# Editing a minibinder against a helical face of YgiN

The surface this binder covers on the quinol monooxygenase YgiN, from Microbacterium, is helical and largely acidic. Glutamates and aspartates are spread along it, with an isoleucine and two alanines among them. The binder is an 86-residue minibinder that meets this surface with its second and third helices and the loop between them.

Target sequence: MPPLTFIASYRVVPGHLEDIRALAIEYADLVEREEPRCRSLRLHFSDDGSRFVHLAEMRDSEAMESHLALVGAFIERSGDDLIAEHLIVIGEPGPRLQGALERNSAAGTTIAVFEPAGLGFDCLPALAG

Starting binder: DEELVKELEKFFDFLLSKDEEIFSEEQKKFIKKMKKIYEKVKDNEKRVKQLAELLAQQVKNYLKNNGKDDEEIFEGADYLYFLATQ

The predicted pose of the binder on its target:
């Protein structure tokens, strides 16, 4: 199965920066502990704290499905702190991800799905782990 | 590491002992939330450092933004920040 890249961009609700930073620390700890199939998780705030970007490199689409099952409560809790602007998938969404994309599209979020066959390359460590 | 964990736990208790004139109910709720997150991540040194840094920064910002001046809180936050960023 091809790998899956998930990129999400958000605005931070004014006054909620510390709340979402705290939640992001808890979330990152959970993913790091429980999801060995998550190859990379990047969580970044803009310099002024008004924007947040979430990038995940999942081993495959099934890893992403397991991820969504695991972190559903975090996604729900983040709704008070974040406004989703873009969700980008490189890969083949499974059922849970497809449902999430549809719900976010209906709420006004911009969705883009790209085929996994691209023109780039990966420089991954042989024993990344 | 061991010093950071010890000082962070003491700092949570110290902050939660402050009365409503120092911390609003909303600010105490945030500190309690931070403590709950700490209990979940406390075996992960990297996350403990991130949380300690956030707590130190947020508490100092809260005091400054609300015109509060509590020397023990500022000193405790500075020490915690020092330990977290070593």
């Amino acid at each position: 199965m091809p790998p899956l890249t998930f990129i999400a961009s958000y605005r931070v609700v004014p006054g909620h920066l510390e709340d979402i930073r705290a939640l992001a620390i808890e979330y990152a700890d959970l993913v790091e502990r429980e999801e060995p199939r998550c190859r990379s998780l990047r969580l970044h705030f803009s310099d002024d704290g008004s924007r947040f970007v979430h990038l995940a490199e999942m081993r495959d689409s099934e890893a992403m499905e397991s991820h969504l099952a695991l972190v559903g409560a975090f996604i729900e809790r983040s709704g008070d702190d974040l406004i989703a602007e873009h969700l980008i998938v490189i890969g083949e969404p499974g059922p849970r991800l497809q449902g999430a994309l549809e719900r976010n599209s209906a709420a006004g979020t911009t969705i883009a799905v790209f085929e996994p066959a691209g023109l780039g390359f990966d420089c991954l460590p042989a024993l990344a782990g | 590491d061991e010093e950071l964990v010890k000082e962070l736990e003491k700092f949570f208790d110290f902050l939660l002992s402050k009365d409503e004139e120092i911390f609003s109910e909303e600010q105490k709720k945030f500190i309690k939330k931070m403590k709950k997150i700490y209990e979940k991540v406390k075996d992960n040194e990297k996350r403990v450092k991130q949380l300690a840094e956030l707590l130190a920064q947020q508490v100092k910002n809260y005091l400054k933004n609300n015109g509060k001046d509590d020397e023990e809180i500022f000193e405790g936050a500075d020490y915690l920040y020092f330990l977290a960023t070593q």

All structures here, and every rise, fall or lack of change in binding, are computed rather than measured. Each design applies edits to the incumbent, the best binder so far, and is compared with it.

## Design 1: L54Y

Problem: Leu54, in the binder's third helix, rests against target Glu18, Arg21 and Ala22. What happens if it becomes tyrosine?

Solution: Computed binding goes down sharply, and no reliable binding arrangement emerges. The ring is probably too bulky for the space that leucine fills.

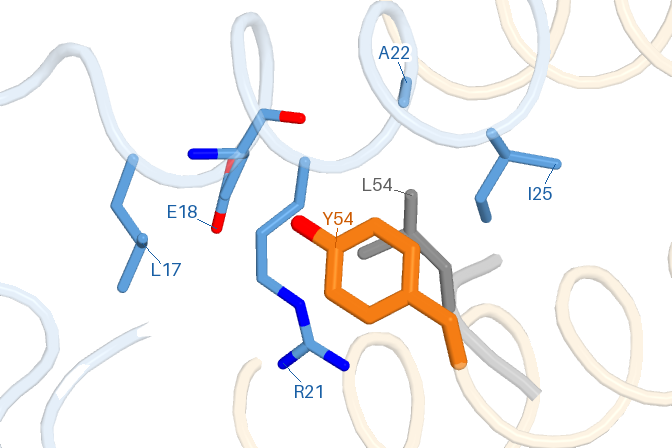
L54Y near target Glu18, Arg21 and Ala22, with the old side chain gray, the new one orange and target residues blue. Here and below, any dashes link polar atoms that lie close in one sampled model; a bond that most other predictions lack is treated as absent in the text.

## Design 2: R47M

Problem: Binder Arg47, also in helix 3, lies along target Ile25, Ala28 and Asp29 and forms a salt bridge with Glu32. Can methionine take its place?

Solution: Computed binding goes far down, leaving the binder's placement uncertain. Methionine can mimic arginine's nonpolar stem but not its charged tip, so losing the salt bridge is a likely cause.

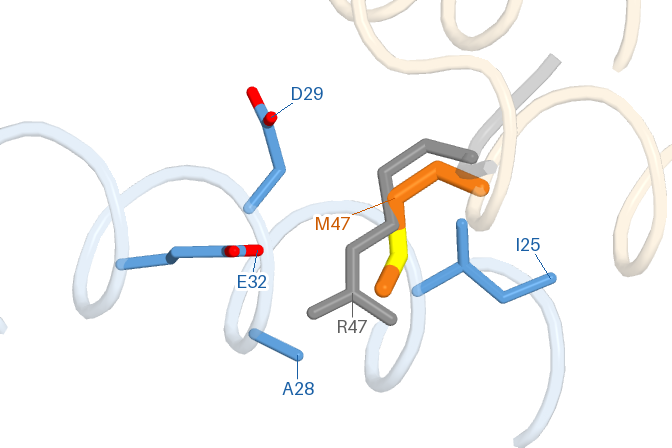
R47M beside target Ile25, Ala28, Asp29 and Glu32.

## Design 3: L54E

Problem: Binder Leu54 touches target Arg21 as well as Glu18 and Ala22. How does glutamate fare there?

Solution: The edit sends computed binding steeply down, with no dependable model of the complex. Any attraction to target Arg21 is probably outweighed by lost nonpolar packing and repulsion from Glu18.

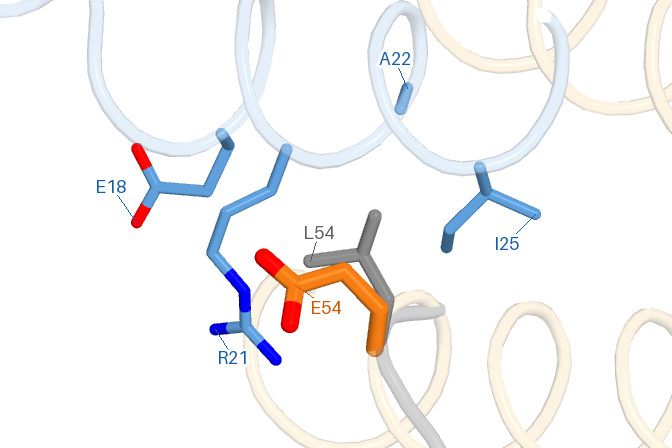
L54E, overlaid on the earlier design's pose, with target Glu18, Arg21, Ala22 and Ile25.

## Design 4: F30Y

Problem: Phe30, in the binder's second helix, leans on target Glu18. What does adding a hydroxyl to its ring do?

Solution: Computed binding goes down a long way, and the binder has no clear position. The hydroxyl may lack room or a hydrogen-bond partner.

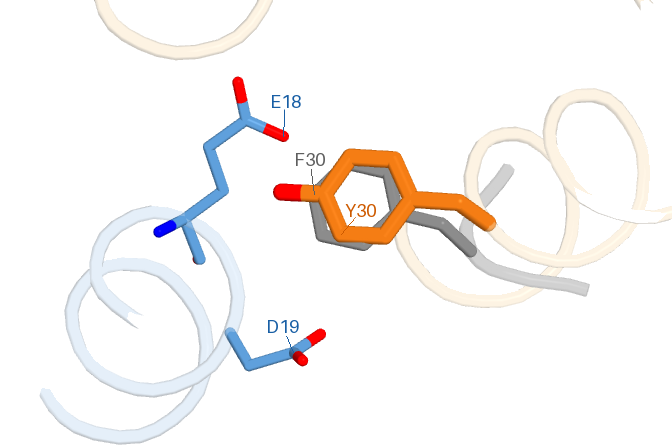
F30Y next to target Glu18 and Asp19.

## Design 5: F30Y, N44Q and L51V

Problem: Binder Phe30 contacts target Glu18, the binder's loop residue Asn44 hydrogen-bonds to target Asp29 and Glu32, and binder Leu51 grazes target Ile25. How do tyrosine, glutamine and valine do together?

Solution: Again computed binding goes down heavily, without a trustworthy complex. F30Y does this by itself, so the other two edits cannot be judged.

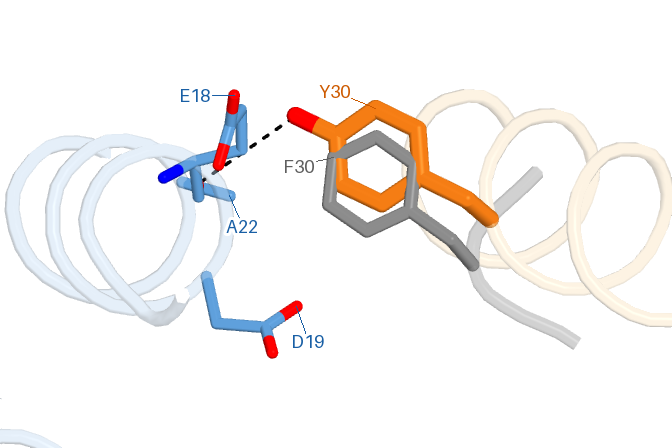
F30Y with target Glu18, Asp19 and Ala22.

## Design 6: K68V

Problem: Lys68 sits in a binder loop and makes no lasting contact with the target. Does a valine there matter?

Solution: Computed binding goes up, and K68V is carried forward in the new incumbent. Val68 has no steady target contact either, but binder Leu51 now settles against target Ile25. The effect is presumably indirect, and the contacts do not show how it arises.

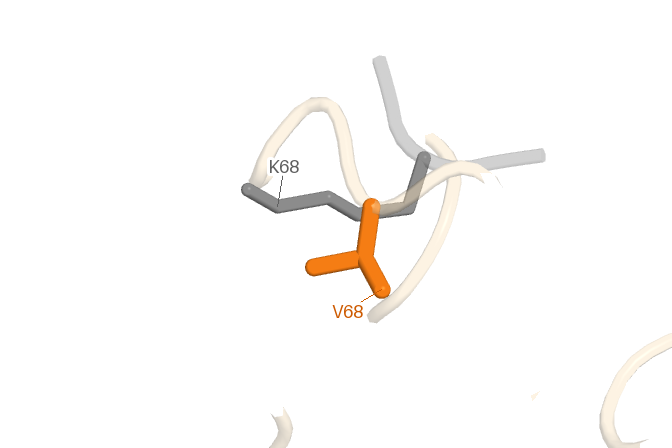
K68V, with no target residue near enough to draw.

## Design 7: V41F, L54M and Q57M

Problem: Binder Val41 touches target Asp29, binder Leu54 covers target Glu18, Arg21 and Ala22, and binder Gln57 hydrogen-bonds to that arginine. What follows from a phenylalanine and two methionines?

Solution: Computed binding goes down greatly, and the binder docks differently. Its Phe41 meets target Pro14, its Met54 meets target Arg11, Val13, Pro14 and Ile83, and its Met57 has no steady partner. Together the edits seem to spoil the original fit.

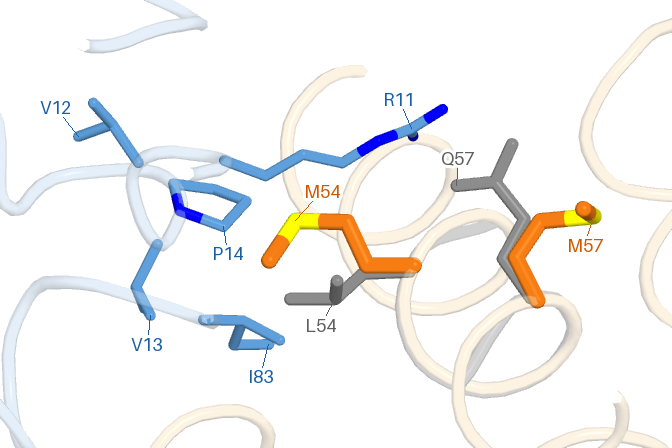
L54M and Q57M, with the old binder overlaid on the new pose, near target Arg11, Val13, Pro14 and Ile83.

## Design 8: G76K

Problem: Gly76, in the binder's fourth helix, has no persistent target contact. What does lysine change?

Solution: Computed binding stays about level, and the incumbent stands. Lys76 also finds no steady partner, so its charge is probably too remote from the acidic face to count.

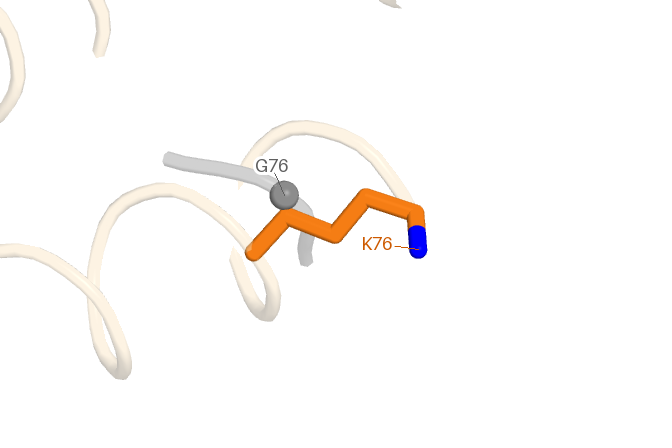
G76K, with no target residue within drawing range.

## Design 9: K33H, R47F and N61R

Problem: Binder Lys33 pairs with target Asp19, binder Arg47 reaches across target Ile25, Ala28 and Asp29 to pair with Glu32, and binder Asn61 brushes target Glu18. What do histidine, phenylalanine and arginine bring?

Solution: They take computed binding far down, and the docking becomes uncertain. Removing the charged partners of target Asp19 and Glu32 is a plausible cause, though no edit is isolated here.

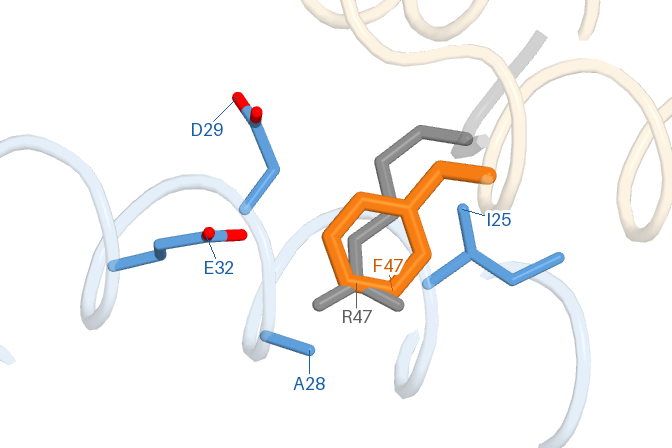
R47F alongside target Ile25, Ala28, Asp29 and Glu32.

## Design 10: K40H, N44H and L54D

Problem: Binder Lys40 forms a salt bridge with target Glu26, binder Asn44 hydrogen-bonds to target Asp29 and Glu32, and binder Leu54 sits on target Glu18, Arg21 and Ala22. How do two histidines and an aspartate compare?

Solution: Computed binding goes down drastically, with no convincing placement. L54D resembles the unfavorable L54E, but the histidines may also disrupt the polar contacts.

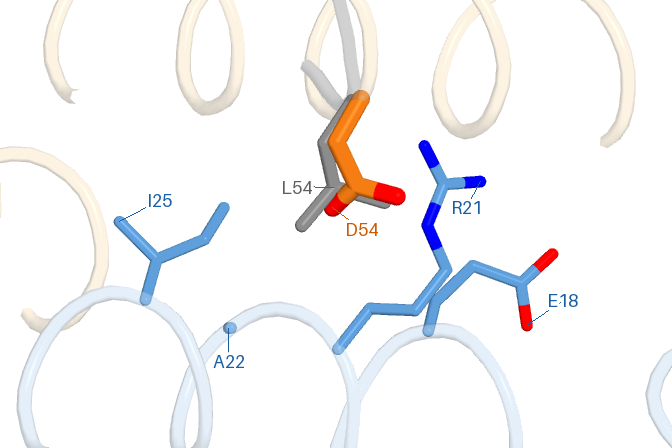
L54D, superimposed on the earlier design's pose, with target Glu18, Arg21, Ala22 and Ile25.

## Design 11: F30L

Problem: Binder Phe30 lies against target Glu18. Does leucine, nonpolar but smaller, serve as well?

Solution: Computed binding goes down by a wide margin, and the complex cannot be modelled reliably. Together with F30Y, this suggests that the size and shape of phenylalanine matter, beyond its being nonpolar.

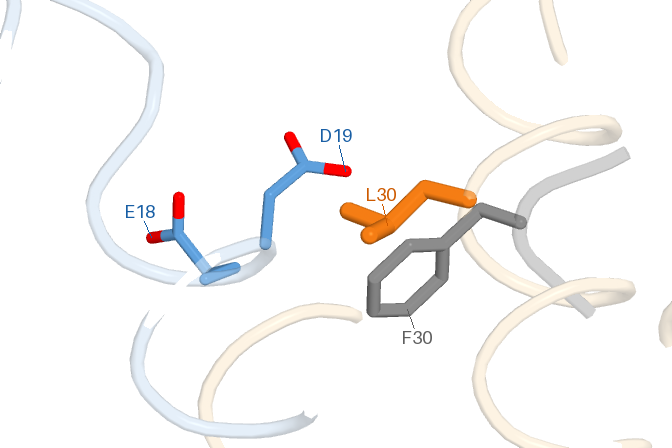
F30L close to target Glu18 and Asp19.

## Design 12: E45P, K46R and Q58T

Problem: In the binder's third helix, Glu45 has no steady target contact, Lys46 pairs with target Glu32, and Gln58 touches target Glu18. What comes of proline, arginine and threonine?

Solution: Computed binding goes up, and all three edits join K68V in the incumbent. Arg46 keeps the salt bridge, and Thr58 keeps the contact with target Glu18. Binder Phe30 now also reaches target Asp19 and Ala22, while binder Lys33 loses its bridge to Asp19. Proline may steady the start of the helix, and the shorter threonine may allow a closer approach, but credit belongs only to the set.

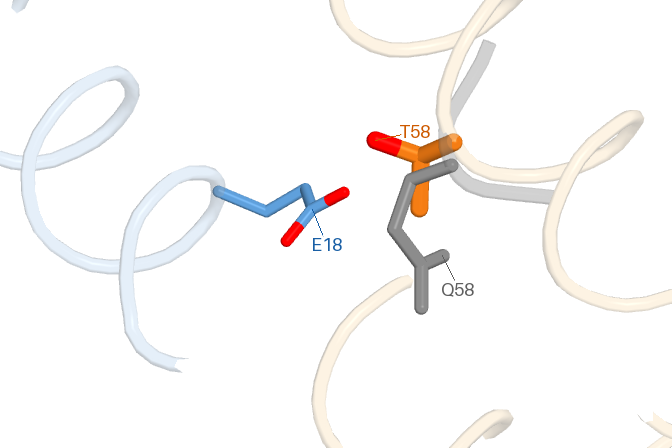
Q58T beside target Glu18.

## Design 13: I37S, K40I and Q50F

Problem: Binder Ile37 rests on target Ala22 and Glu26, binder Lys40 pairs with that glutamate, and binder Gln50 lies against target Ile25. What if they become serine, isoleucine and phenylalanine?

Solution: Computed binding goes steeply down, and no clear docking remains. Serine offers little packing and isoleucine cannot form a salt bridge. Either loss, or the new ring's bulk, could be responsible.

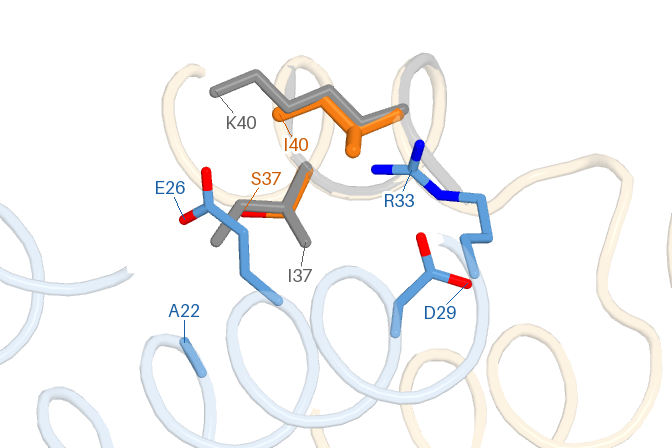
I37S and K40I, overlaid on the earlier design's pose, near target Ala22, Glu26, Asp29 and Arg33.

## Design 14: L51F

Problem: In the current incumbent, Leu51 of helix 3 only skims target Ile25. What does the larger phenylalanine do?

Solution: Computed binding goes down. Phe51 presses against target Ala22 and Ile25, but binder Phe30 loses its contact with Ala22. The new ring may gain its place at the expense of a more useful contact.

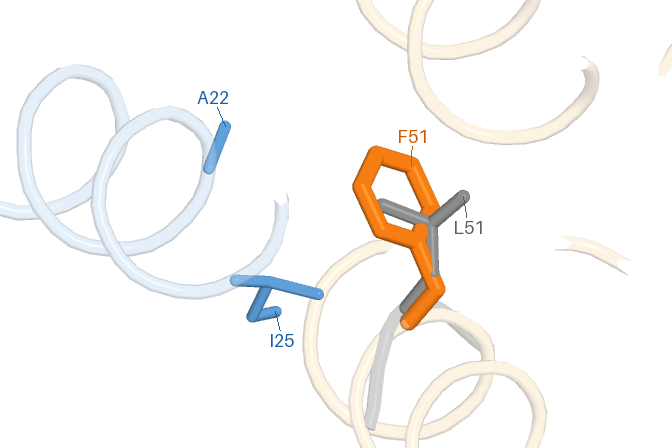
L51F with target Ala22 and Ile25.

## Design 15: F30H

Problem: Binder Phe30 now spans target Glu18, Asp19 and Ala22. Does histidine's polar ring suit these neighbors?

Solution: Computed binding goes down sharply. His30 still touches target Glu18 and Asp19 and adds a hydrogen bond to Asp19, but no longer reaches Ala22. That bond apparently cannot replace the packing of a larger, nonpolar ring.

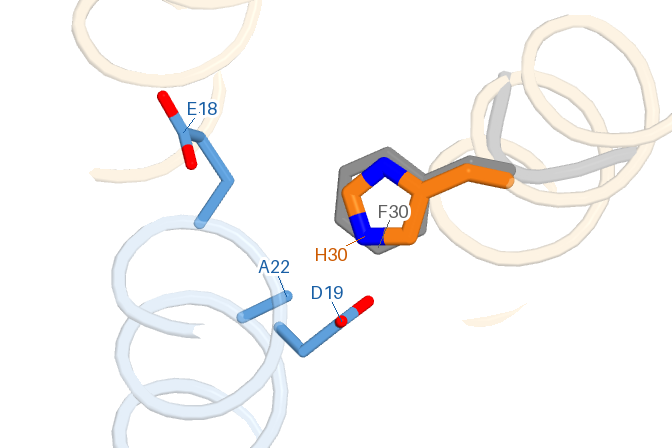
F30H among target Glu18, Asp19 and Ala22.

## Design 16: I37H

Problem: Ile37, in the binder's second helix, contacts target Ala22 and Glu26. How does histidine do here?

Solution: This edit drives computed binding far down and leaves the binder's position in doubt. A flat, polar ring is probably a poor substitute for a branched hydrocarbon over the alanine.

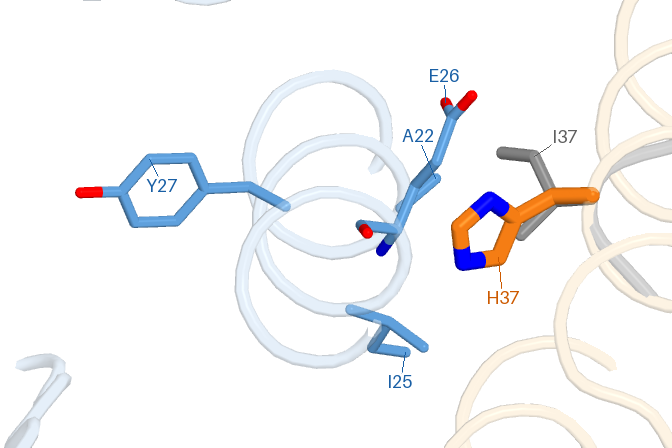
I37H, superimposed on the earlier design's pose, with target Ala22, Ile25, Glu26 and Tyr27.

## Design 17: V41I

Problem: Binder Val41, in helix 2, sits against target Asp29. What difference does one more carbon make?

Solution: Computed binding is essentially unchanged, so the incumbent keeps valine. Ile41 touches the same aspartate, which suggests that the extra carbon fits but adds little.

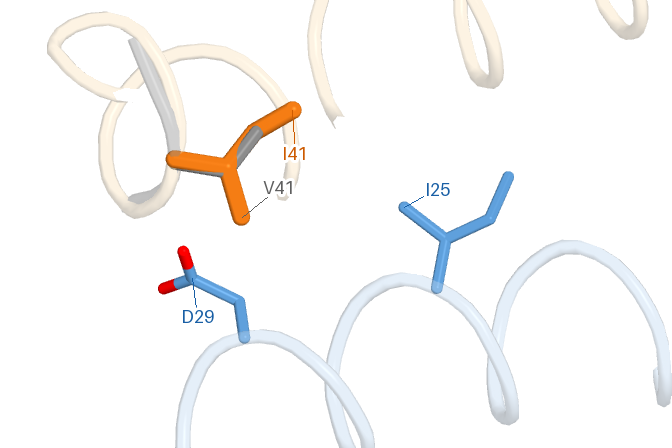
V41I near target Ile25 and Asp29.

## Design 18: T58R

Problem: Binder Thr58 touches target Glu18. What happens when arginine offers that glutamate an opposite charge?

Solution: Computed binding goes down. Arg58 keeps the contact and forms a salt bridge, and binder Lys33 regains its bridge to target Asp19, yet binder Phe30 comes off target Ala22. The long side chain may shift the binder enough to cost more in packing than the bridges return.

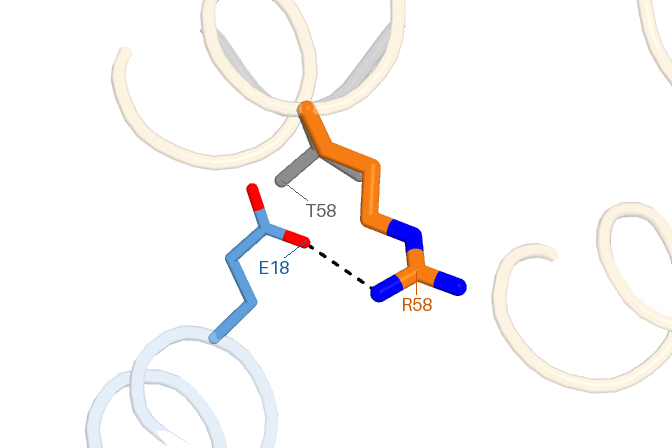
T58R next to target Glu18.

## The resulting binder

Design 12 is the best overall, carrying E45P, K46R, Q58T and K68V. Relative to the start, its computed binding goes up substantially, and its interface is predicted with confidence.

Final binder: DEELVKELEKFFDFLLSKDEEIFSEEQKKFIKKMKKIYEKVKDNPRRVKQLAELLAQTVKNYLKNNGVDDEEIFEGADYLYFLATQ

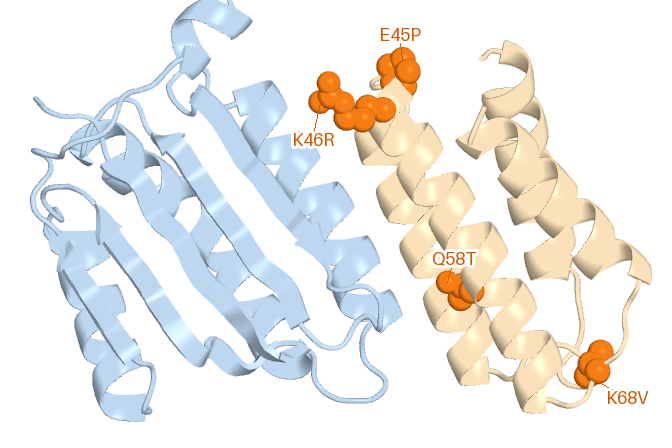
The whole final complex, with the target pale blue, the binder pale orange and the side chains that differ from the start as orange spheres.

## What this target wants from a binder

The predictions favor closely fitted nonpolar side chains around target Ala22: phenylalanine at binder position 30, isoleucine at 37 and leucine at 54. Every design that replaces one of them sends computed binding far down. The contact between binder Phe30 and target Ala22 seems especially informative, since it appears in the best design and is lost with L51F, F30H and T58R.

Around this center, the predictions favor positive charges and hydrogen-bond donors facing the target's acids. Binder Lys40 pairs with target Glu26, binder Arg46 and Arg47 pair with target Glu32, and binder Asn44 hydrogen-bonds to target Asp29 and Glu32. Of these, only Arg47 is tested alone. Binder Gln50, Gln57 and Thr58 complete the interface at target Ile25, Arg21 and Glu18 respectively, and binder position 41 accepts valine or isoleucine. Away from the interface, valine at binder position 68 is favored for reasons that remain unclear.

The predictions disfavor polar or acidic replacements in the nonpolar center, bulky rings at binder positions 51 and 54, and removal of the charge at 47. They also weigh against adding a salt bridge or hydrogen bond when it costs the packing of binder Phe30 on target Ala22.